A protein surface that mixes oily and charged side chains poses a double problem: a partner must cover the nonpolar groups without stranding polar ones away from water. The site considered here, on a RelE/StbE family addiction module toxin from Parabacteroides, was such a surface, with aromatic, aliphatic and acidic residues spread over helices and strands.

Target sequence: MATEVVWTEPALDELNGIYTYYNEYKSEATAVKLFNAIVDASERLAIFPEMGGIEELLRDRQKCYRSMIESNYKIVYYIEKKNIYIASIWDCRQNPLRLLDRLK

The starting design was a 64-residue helical minibinder: QNEDHRSISRRKLESRLKILEKKLEKLEKEKKKSKGSGKKKSLSSSFRVLLRFAKLVKTALKSQ

A model of the two together, with the target as the first chain:
């Protein structure tokens, strides 16, 4: 009945990498703010599952990927059986074709 | 290999959770050692991040 937000293992790895990078090379305060901003944004998807637009580059996949922007990151997700699955936290500054290789 | 992708992801999540729990335990012990300071009862921002991240990992494991 209740919608749950479930992070996939690759998305968790990406979130951890973002946190550790900013904590090491910028500041703890910056890393904490960014971590919380991304996770807070993902939690809003439980309330508004379709707030992210359909991800056009992945339209030919079995899953219907959606995305929304938070900071310089794209939260890529899909909806299955009333759950939200966070598939990737993607750096918008990367070549978008690499996202195709990440998500099948 | 003969293992499916889900089985590999589960093992990675379990390993990560174990590491996170040890980090949290160590930080809790460090707070006990600083009991001589009357201002030490609040959780640091990074400790809260670890707790929040561990919850995400636990939810992912439950969904396997």

All structures and binding effects described here were computed, and none should be taken as an experimental measurement. Every mutation was made in the binder, and each variant was compared with the working design, the best one found up to that point.

Leu56 to Phe gave a large predicted loss. In the second helix, the leucine had rested against target Trp7, Leu12 and Val39, and phenylalanine reached the same residues. The contacts alone did not explain the loss, though a rigid ring may have fitted this nonpolar patch poorly.

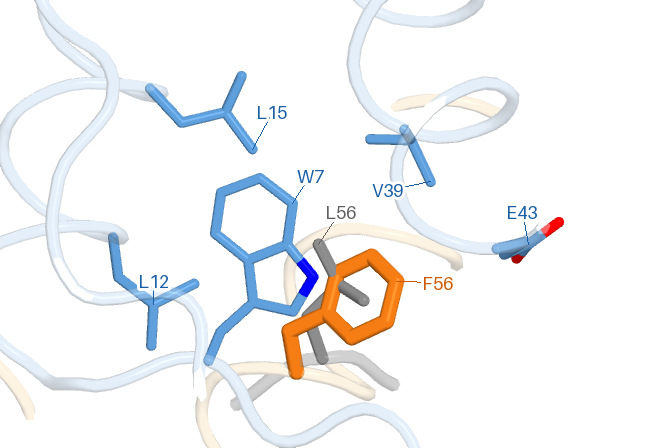
Leu56 to Phe near target Trp7, Leu12 and Val39, with the old side chain gray, the new one orange and target residues blue. The close-ups each come from a single predicted structure, whose polar contacts are dashed; the description keeps to bonds found in a majority of the models.

A variant combining Lys12 to Met, Arg52 to Pro, Phe53 to Leu and Ser63 to Lys scored far below the working design. All four original residues had touched the target, and the new binder could not be placed reliably. Proline within a helix was a natural suspect, but its effect was not isolated.

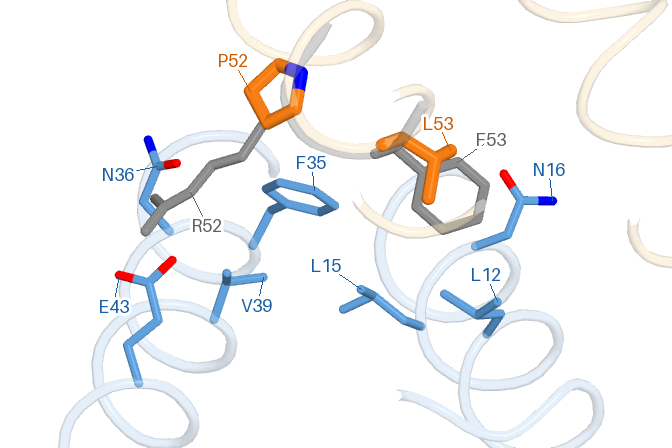
Phe53 to Leu and Arg52 to Pro, laid onto the earlier pose, near target Leu12, Phe35 and Asn36.

Arg52 to Asn, Leu56 to Val and Val57 to Ala were together predicted to impair binding severely. Asn52 kept a hydrogen bond to target Asn36 but lost the arginine's salt bridges to Asp40 and Glu43, while Val56 fell short of target Leu12. Position 57 only grazed the target in either form. Binder Arg48 picked up Asp40, but binder Arg16 lost its pairing with Asp13.

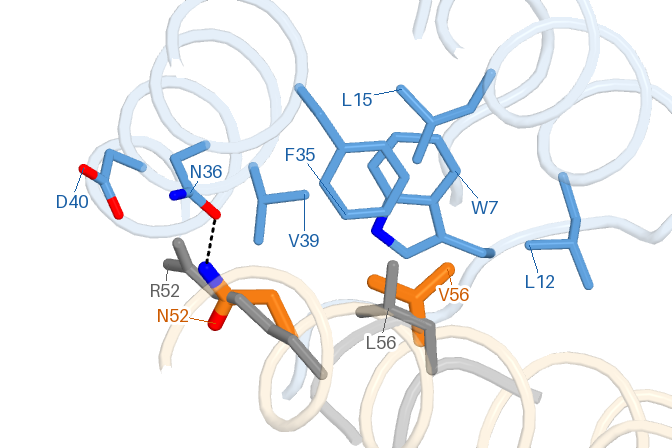
Arg52 to Asn and Leu56 to Val near target Trp7, Leu12, Asn36 and Asp40.

Arg16 to Gln, Ser45 to Leu and Phe53 to Asn brought a large predicted loss, with no dependable binding arrangement. Phe53 had covered target Leu12, Leu15, Asn16 and Phe35, a mostly oily surface that asparagine would be expected to suit poorly. The other mutations also altered contacts with the target, at Asp13 and Val32, so the cause remained open.

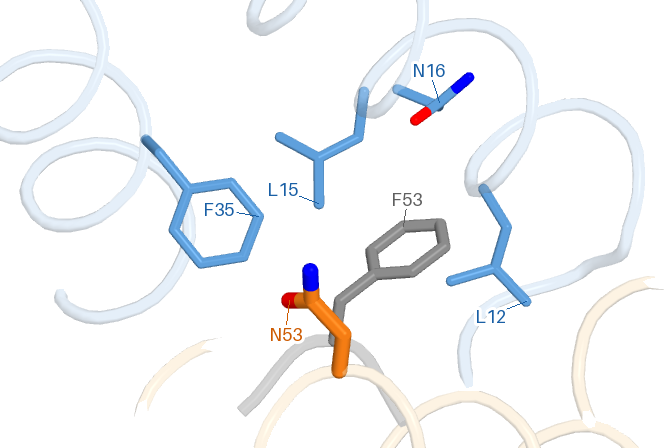
Phe53 to Asn, laid onto the earlier pose, near target Leu12, Leu15, Asn16 and Phe35.

The combination of Arg16 to Ser, Arg52 to Gln and Ala60 to Gly scored far below the working design, and its position on the target was uncertain. It removed two arginines that had paired with target carboxylates and added a glycine, which tends to loosen helices. Any of these could have contributed.

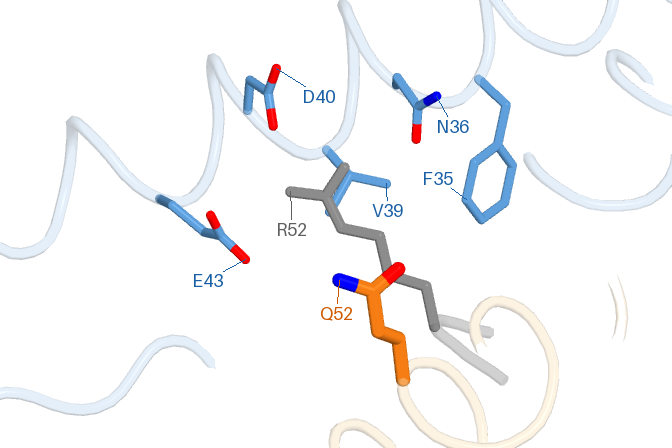
Arg52 to Gln, laid onto the earlier pose, near target Asn36, Asp40 and Glu43.

Arg16 to Gln alone was predicted to weaken binding greatly. From the first helix, arginine had formed a salt bridge with target Asp13, whereas neutral glutamine only brushed Leu12 and Asp13. This suggested that the charge pair mattered.

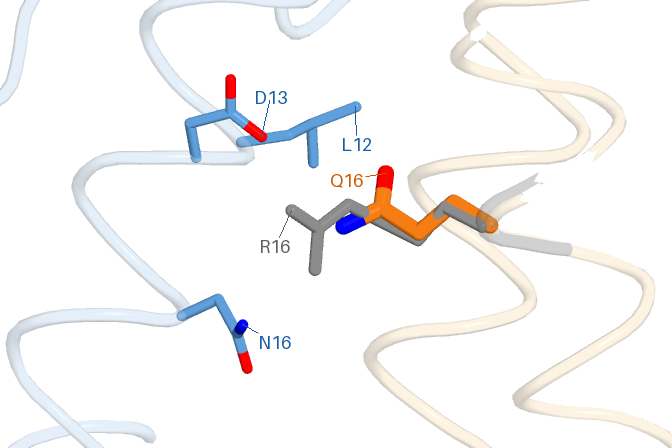
Arg16 to Gln near target Leu12, Asp13 and Asn16.

Arg52 to Asn alone produced a large predicted loss. Arginine had laid its long stem across target Phe35 and Val39, hydrogen-bonded to Asn36 and paired with Asp40 and Glu43. Asparagine kept only the Phe35 contact, apparently lacking both reach and charge. A new hydrogen bond from binder Thr59 to the target's Trp7 backbone did not compensate.

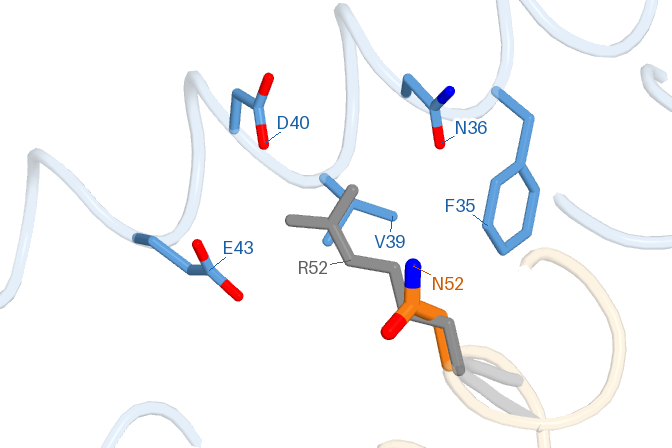
Arg52 to Asn near target Phe35, Asn36, Val39, Asp40 and Glu43.

Val49 to Tyr was predicted to impair binding. Valine had nestled among target Tyr19, Val32 and Phe35. Tyrosine kept the aromatic neighbors and added a hydrogen bond to target Asn16, but gave up Val32. A compact side chain probably fitted better, despite offering no hydrogen bond.

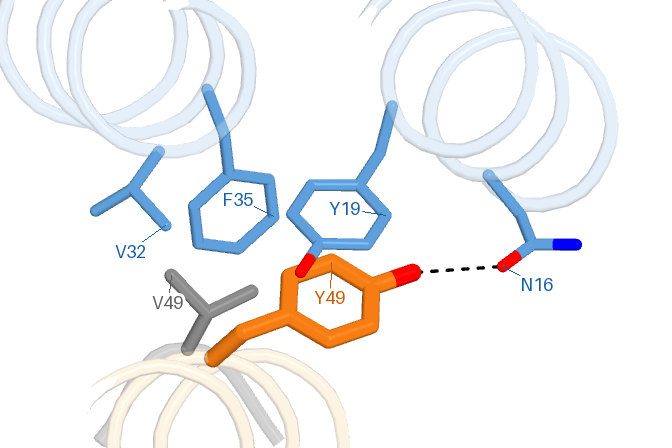
Val49 to Tyr near target Asn16, Tyr19, Val32 and Phe35.

Asp4 to Glu left predicted binding essentially unchanged. Neither residue at this loop position made lasting contact with the target, and the charge stayed the same.

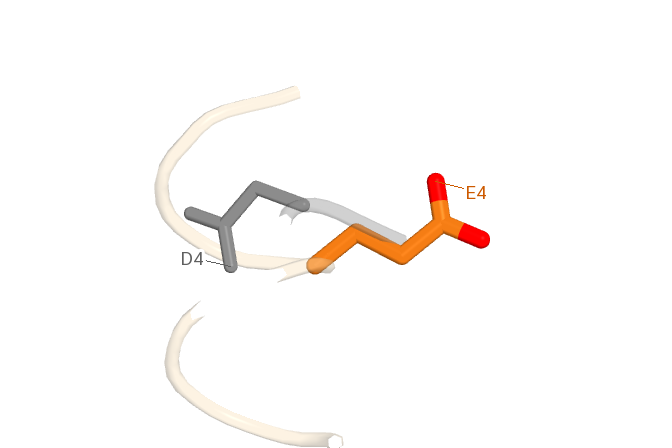
Asp4 to Glu, with no target residue close enough to be drawn.

With Leu56 to Asn, the binder scored far below the working design and had no reliable placement. Asparagine is close to leucine in size, but its amide would have found few partners among target Trp7, Leu12 and Val39. Taken with the phenylalanine result, this suggested that both shape and nonpolar character counted here.

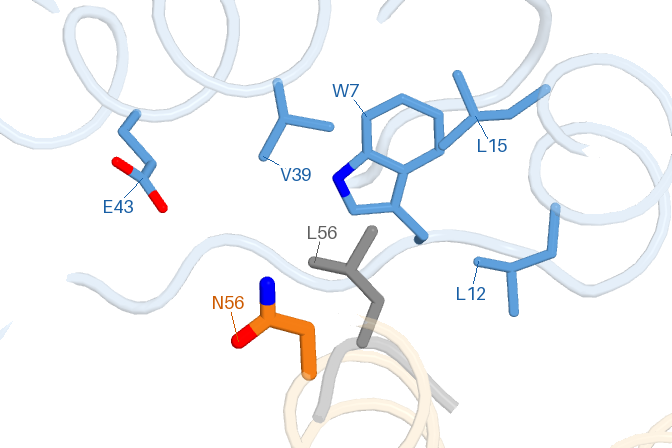
Leu56 to Asn, laid onto the earlier pose, near target Trp7, Leu12 and Val39.

Ser46 to Val gave a predicted gain and became the working design. Serine's hydrogen bond to target Glu28 was replaced by packing against the same residue. Elsewhere, binder Thr59 gained contact with Val6, and binder Leu56 lost contact with Val39. An exposed hydrogen bond competes with water, so the one surrendered may have been worth little.

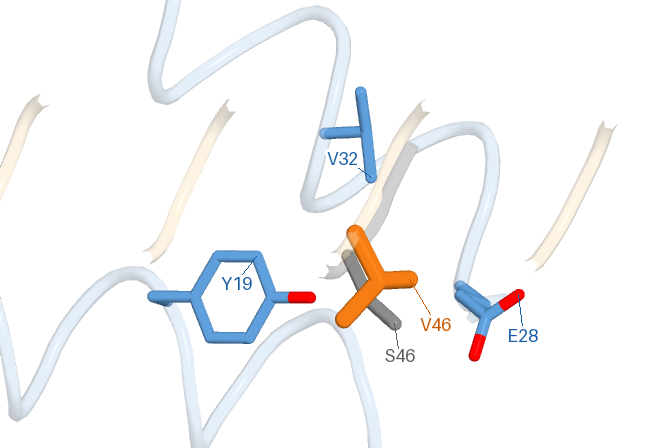
Ser46 to Val near target Tyr19, Glu28 and Val32.

Leu51 to Asp, Phe53 to Met and Lys62 to Arg were together predicted to strengthen binding, and all were carried forward. Flexible Met53 kept target Leu15, Asn16 and Phe35 while releasing Leu12. Arg62 formed a salt bridge with target Glu4, where lysine had made no steady contact, and position 51 stayed clear of the target. The new charge pair was a plausible contributor, but no mutation was tested separately.

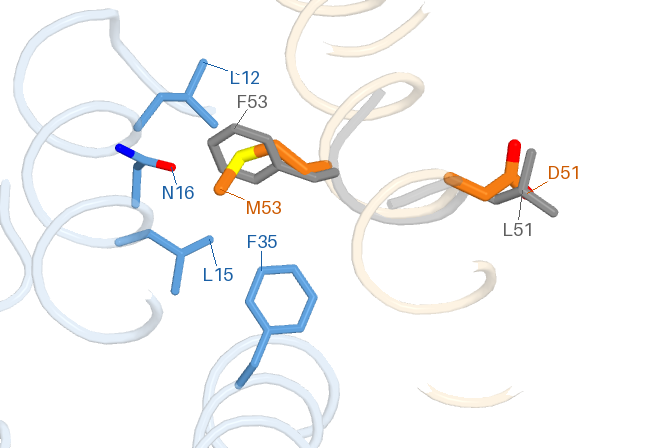
Phe53 to Met and Leu51 to Asp, with target Leu12, Leu15, Asn16 and Phe35.

Lys12 to Arg scored about level with the working design and was not kept. Both long, positive side chains leaned on target Glu9, so the exchange offered little new chemistry.

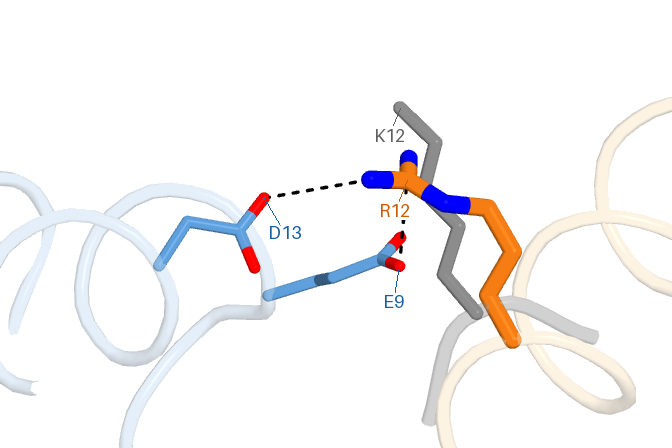
Lys12 to Arg near target Glu9 and Asp13.

Ser9 to His made no appreciable difference to predicted binding, and serine stayed. Histidine lay against target Glu9 and Pro10, where serine had only skimmed Glu9. Extra contact at this edge evidently added little.

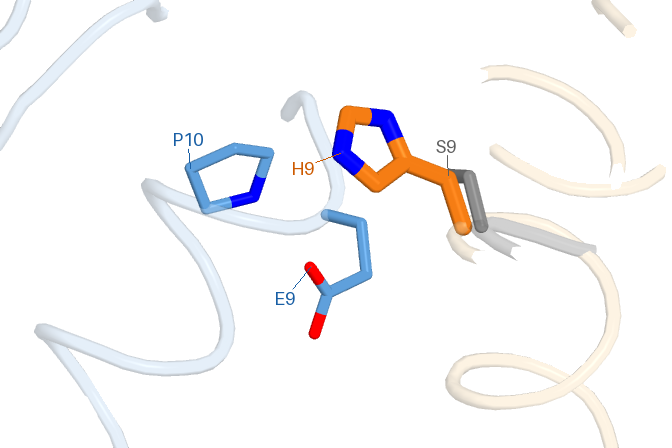
Ser9 to His near target Glu9 and Pro10.

Ala60 to Leu caused a large predicted loss. Alanine had sat lightly beside target Val6, Trp7 and Leu12, but leucine appeared against Tyr19 and Phe35, at another part of the site. Binder Lys12 and Arg16 also lost contacts. This suggested that the binder had shifted in this model.

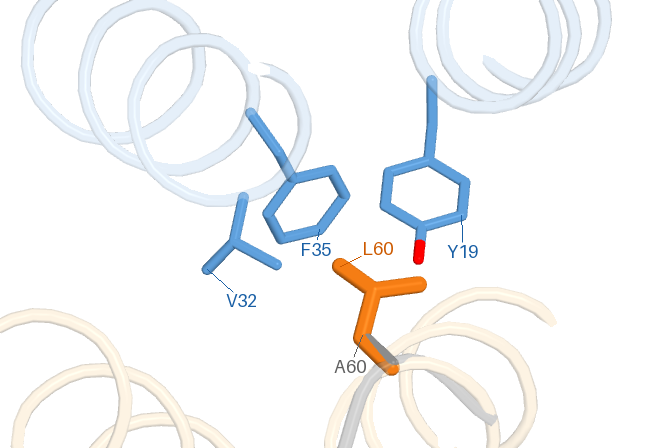
Ala60 to Leu, with the old binder laid onto the new pose, near target Tyr19, Val32 and Phe35.

A variant carrying Glu30 to Gln, Lys39 to Glu, Ser42 to Arg and Ser63 to His scored above the working design and replaced it. Arg42 packed against target Glu28 and formed a salt bridge where serine had offered a hydrogen bond. His63 kept the contact with target Val6 and hydrogen-bonded to Glu4, which binder Thr59 no longer touched. Positions 30 and 39 remained off the interface. Better pairing with acids at both ends of the site may have helped, although the credit could not be divided.

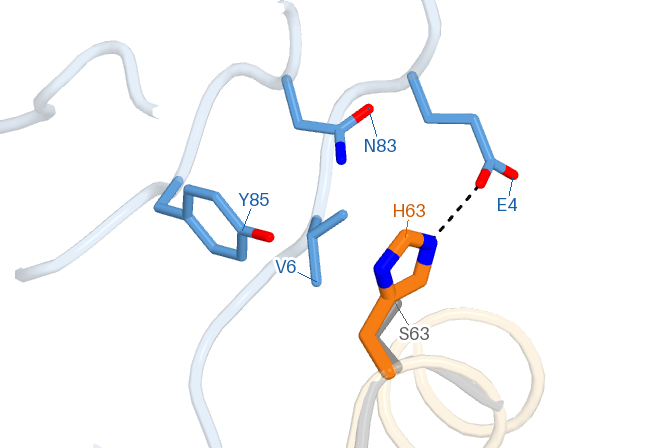
Ser63 to His near target Glu4, Val6, Asn83 and Tyr85.

Ser9 to Thr, Arg42 to Glu, Arg52 to Ser and Leu56 to Met were jointly predicted to weaken binding severely, leaving no trustworthy placement. Glu42 would have faced the like charge of target Glu28, and Ser52 could not have replaced the salt bridges to Asp40 and Glu43. The effects of threonine and methionine could not be separated from these.

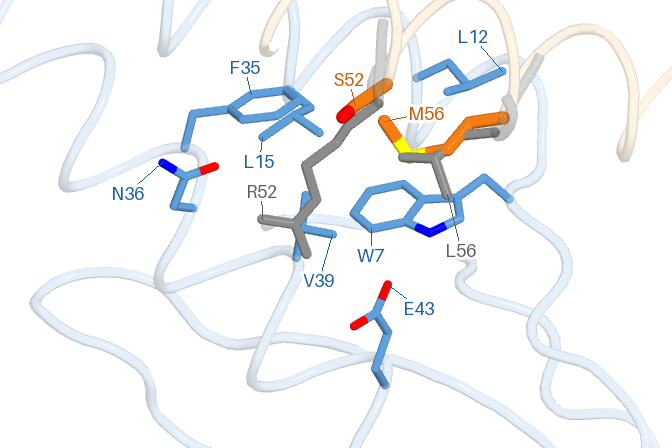
Leu56 to Met and Arg52 to Ser near target Trp7, Leu12, Phe35 and Glu43.

Ala60 to Leu, now made in the updated working design, left predicted binding about the same and was not adopted. Leucine stayed near alanine's old location, against target Trp7, Thr8 and Glu9. Binder Ser9 gained a hydrogen bond to Glu9, while Lys12 and Arg16 again lost packing contacts. The intervening mutations may have helped hold the binder in place, so the cost of this leucine seemed to depend on its background.

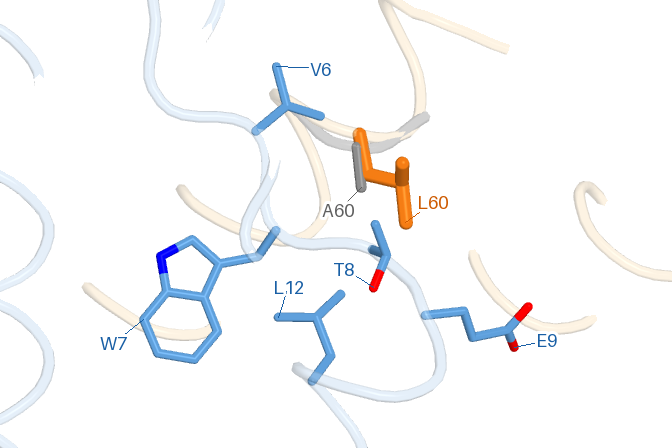
Ala60 to Leu near target Val6, Trp7, Thr8 and Glu9.

The best design overall carried Glu30 to Gln, Lys39 to Glu, Ser42 to Arg, Ser46 to Val, Leu51 to Asp, Phe53 to Met, Lys62 to Arg and Ser63 to His. It scored far above the start, with a confidently predicted interface.

Final sequence: QNEDHRSISRRKLESRLKILEKKLEKLEKQKKKSKGSGEKKRLSSVFRVLDRMAKLVKTALRHQ

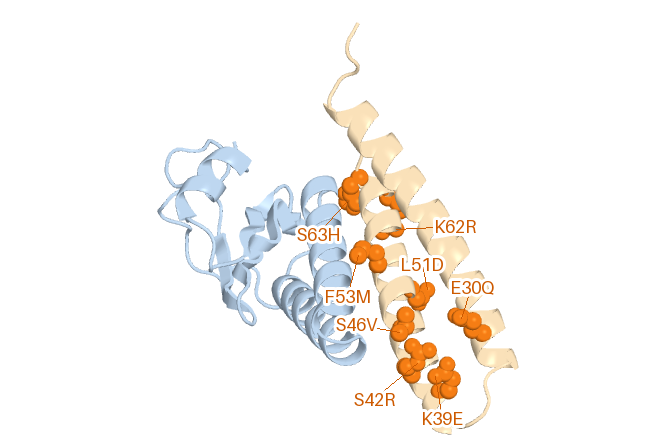
The final complex, with the target pale blue, the binder pale orange and side chains that differ from the start as orange spheres.

The predictions favored a well-fitted nonpolar center on the binder's second helix: compact Val49 against target Tyr19, Val32 and Phe35; methionine or phenylalanine at 53 over Leu15 and Phe35; and Leu56 against Trp7, Leu12 and Val39. Around it they favored long, positive side chains facing the target's acids, most clearly binder Arg52 for Asp40 and Glu43, and binder Arg16 for Asp13. Valine was preferred to serine at 46, beside target Glu28. Binder Arg42 near Glu28, and Arg62 and His63 near Glu4, were supported only as members of groups. The models argued against neutral amides in place of Arg16 or Arg52, tyrosine at 49, and phenylalanine or asparagine at 56, while leucine at 60 was at best tolerated.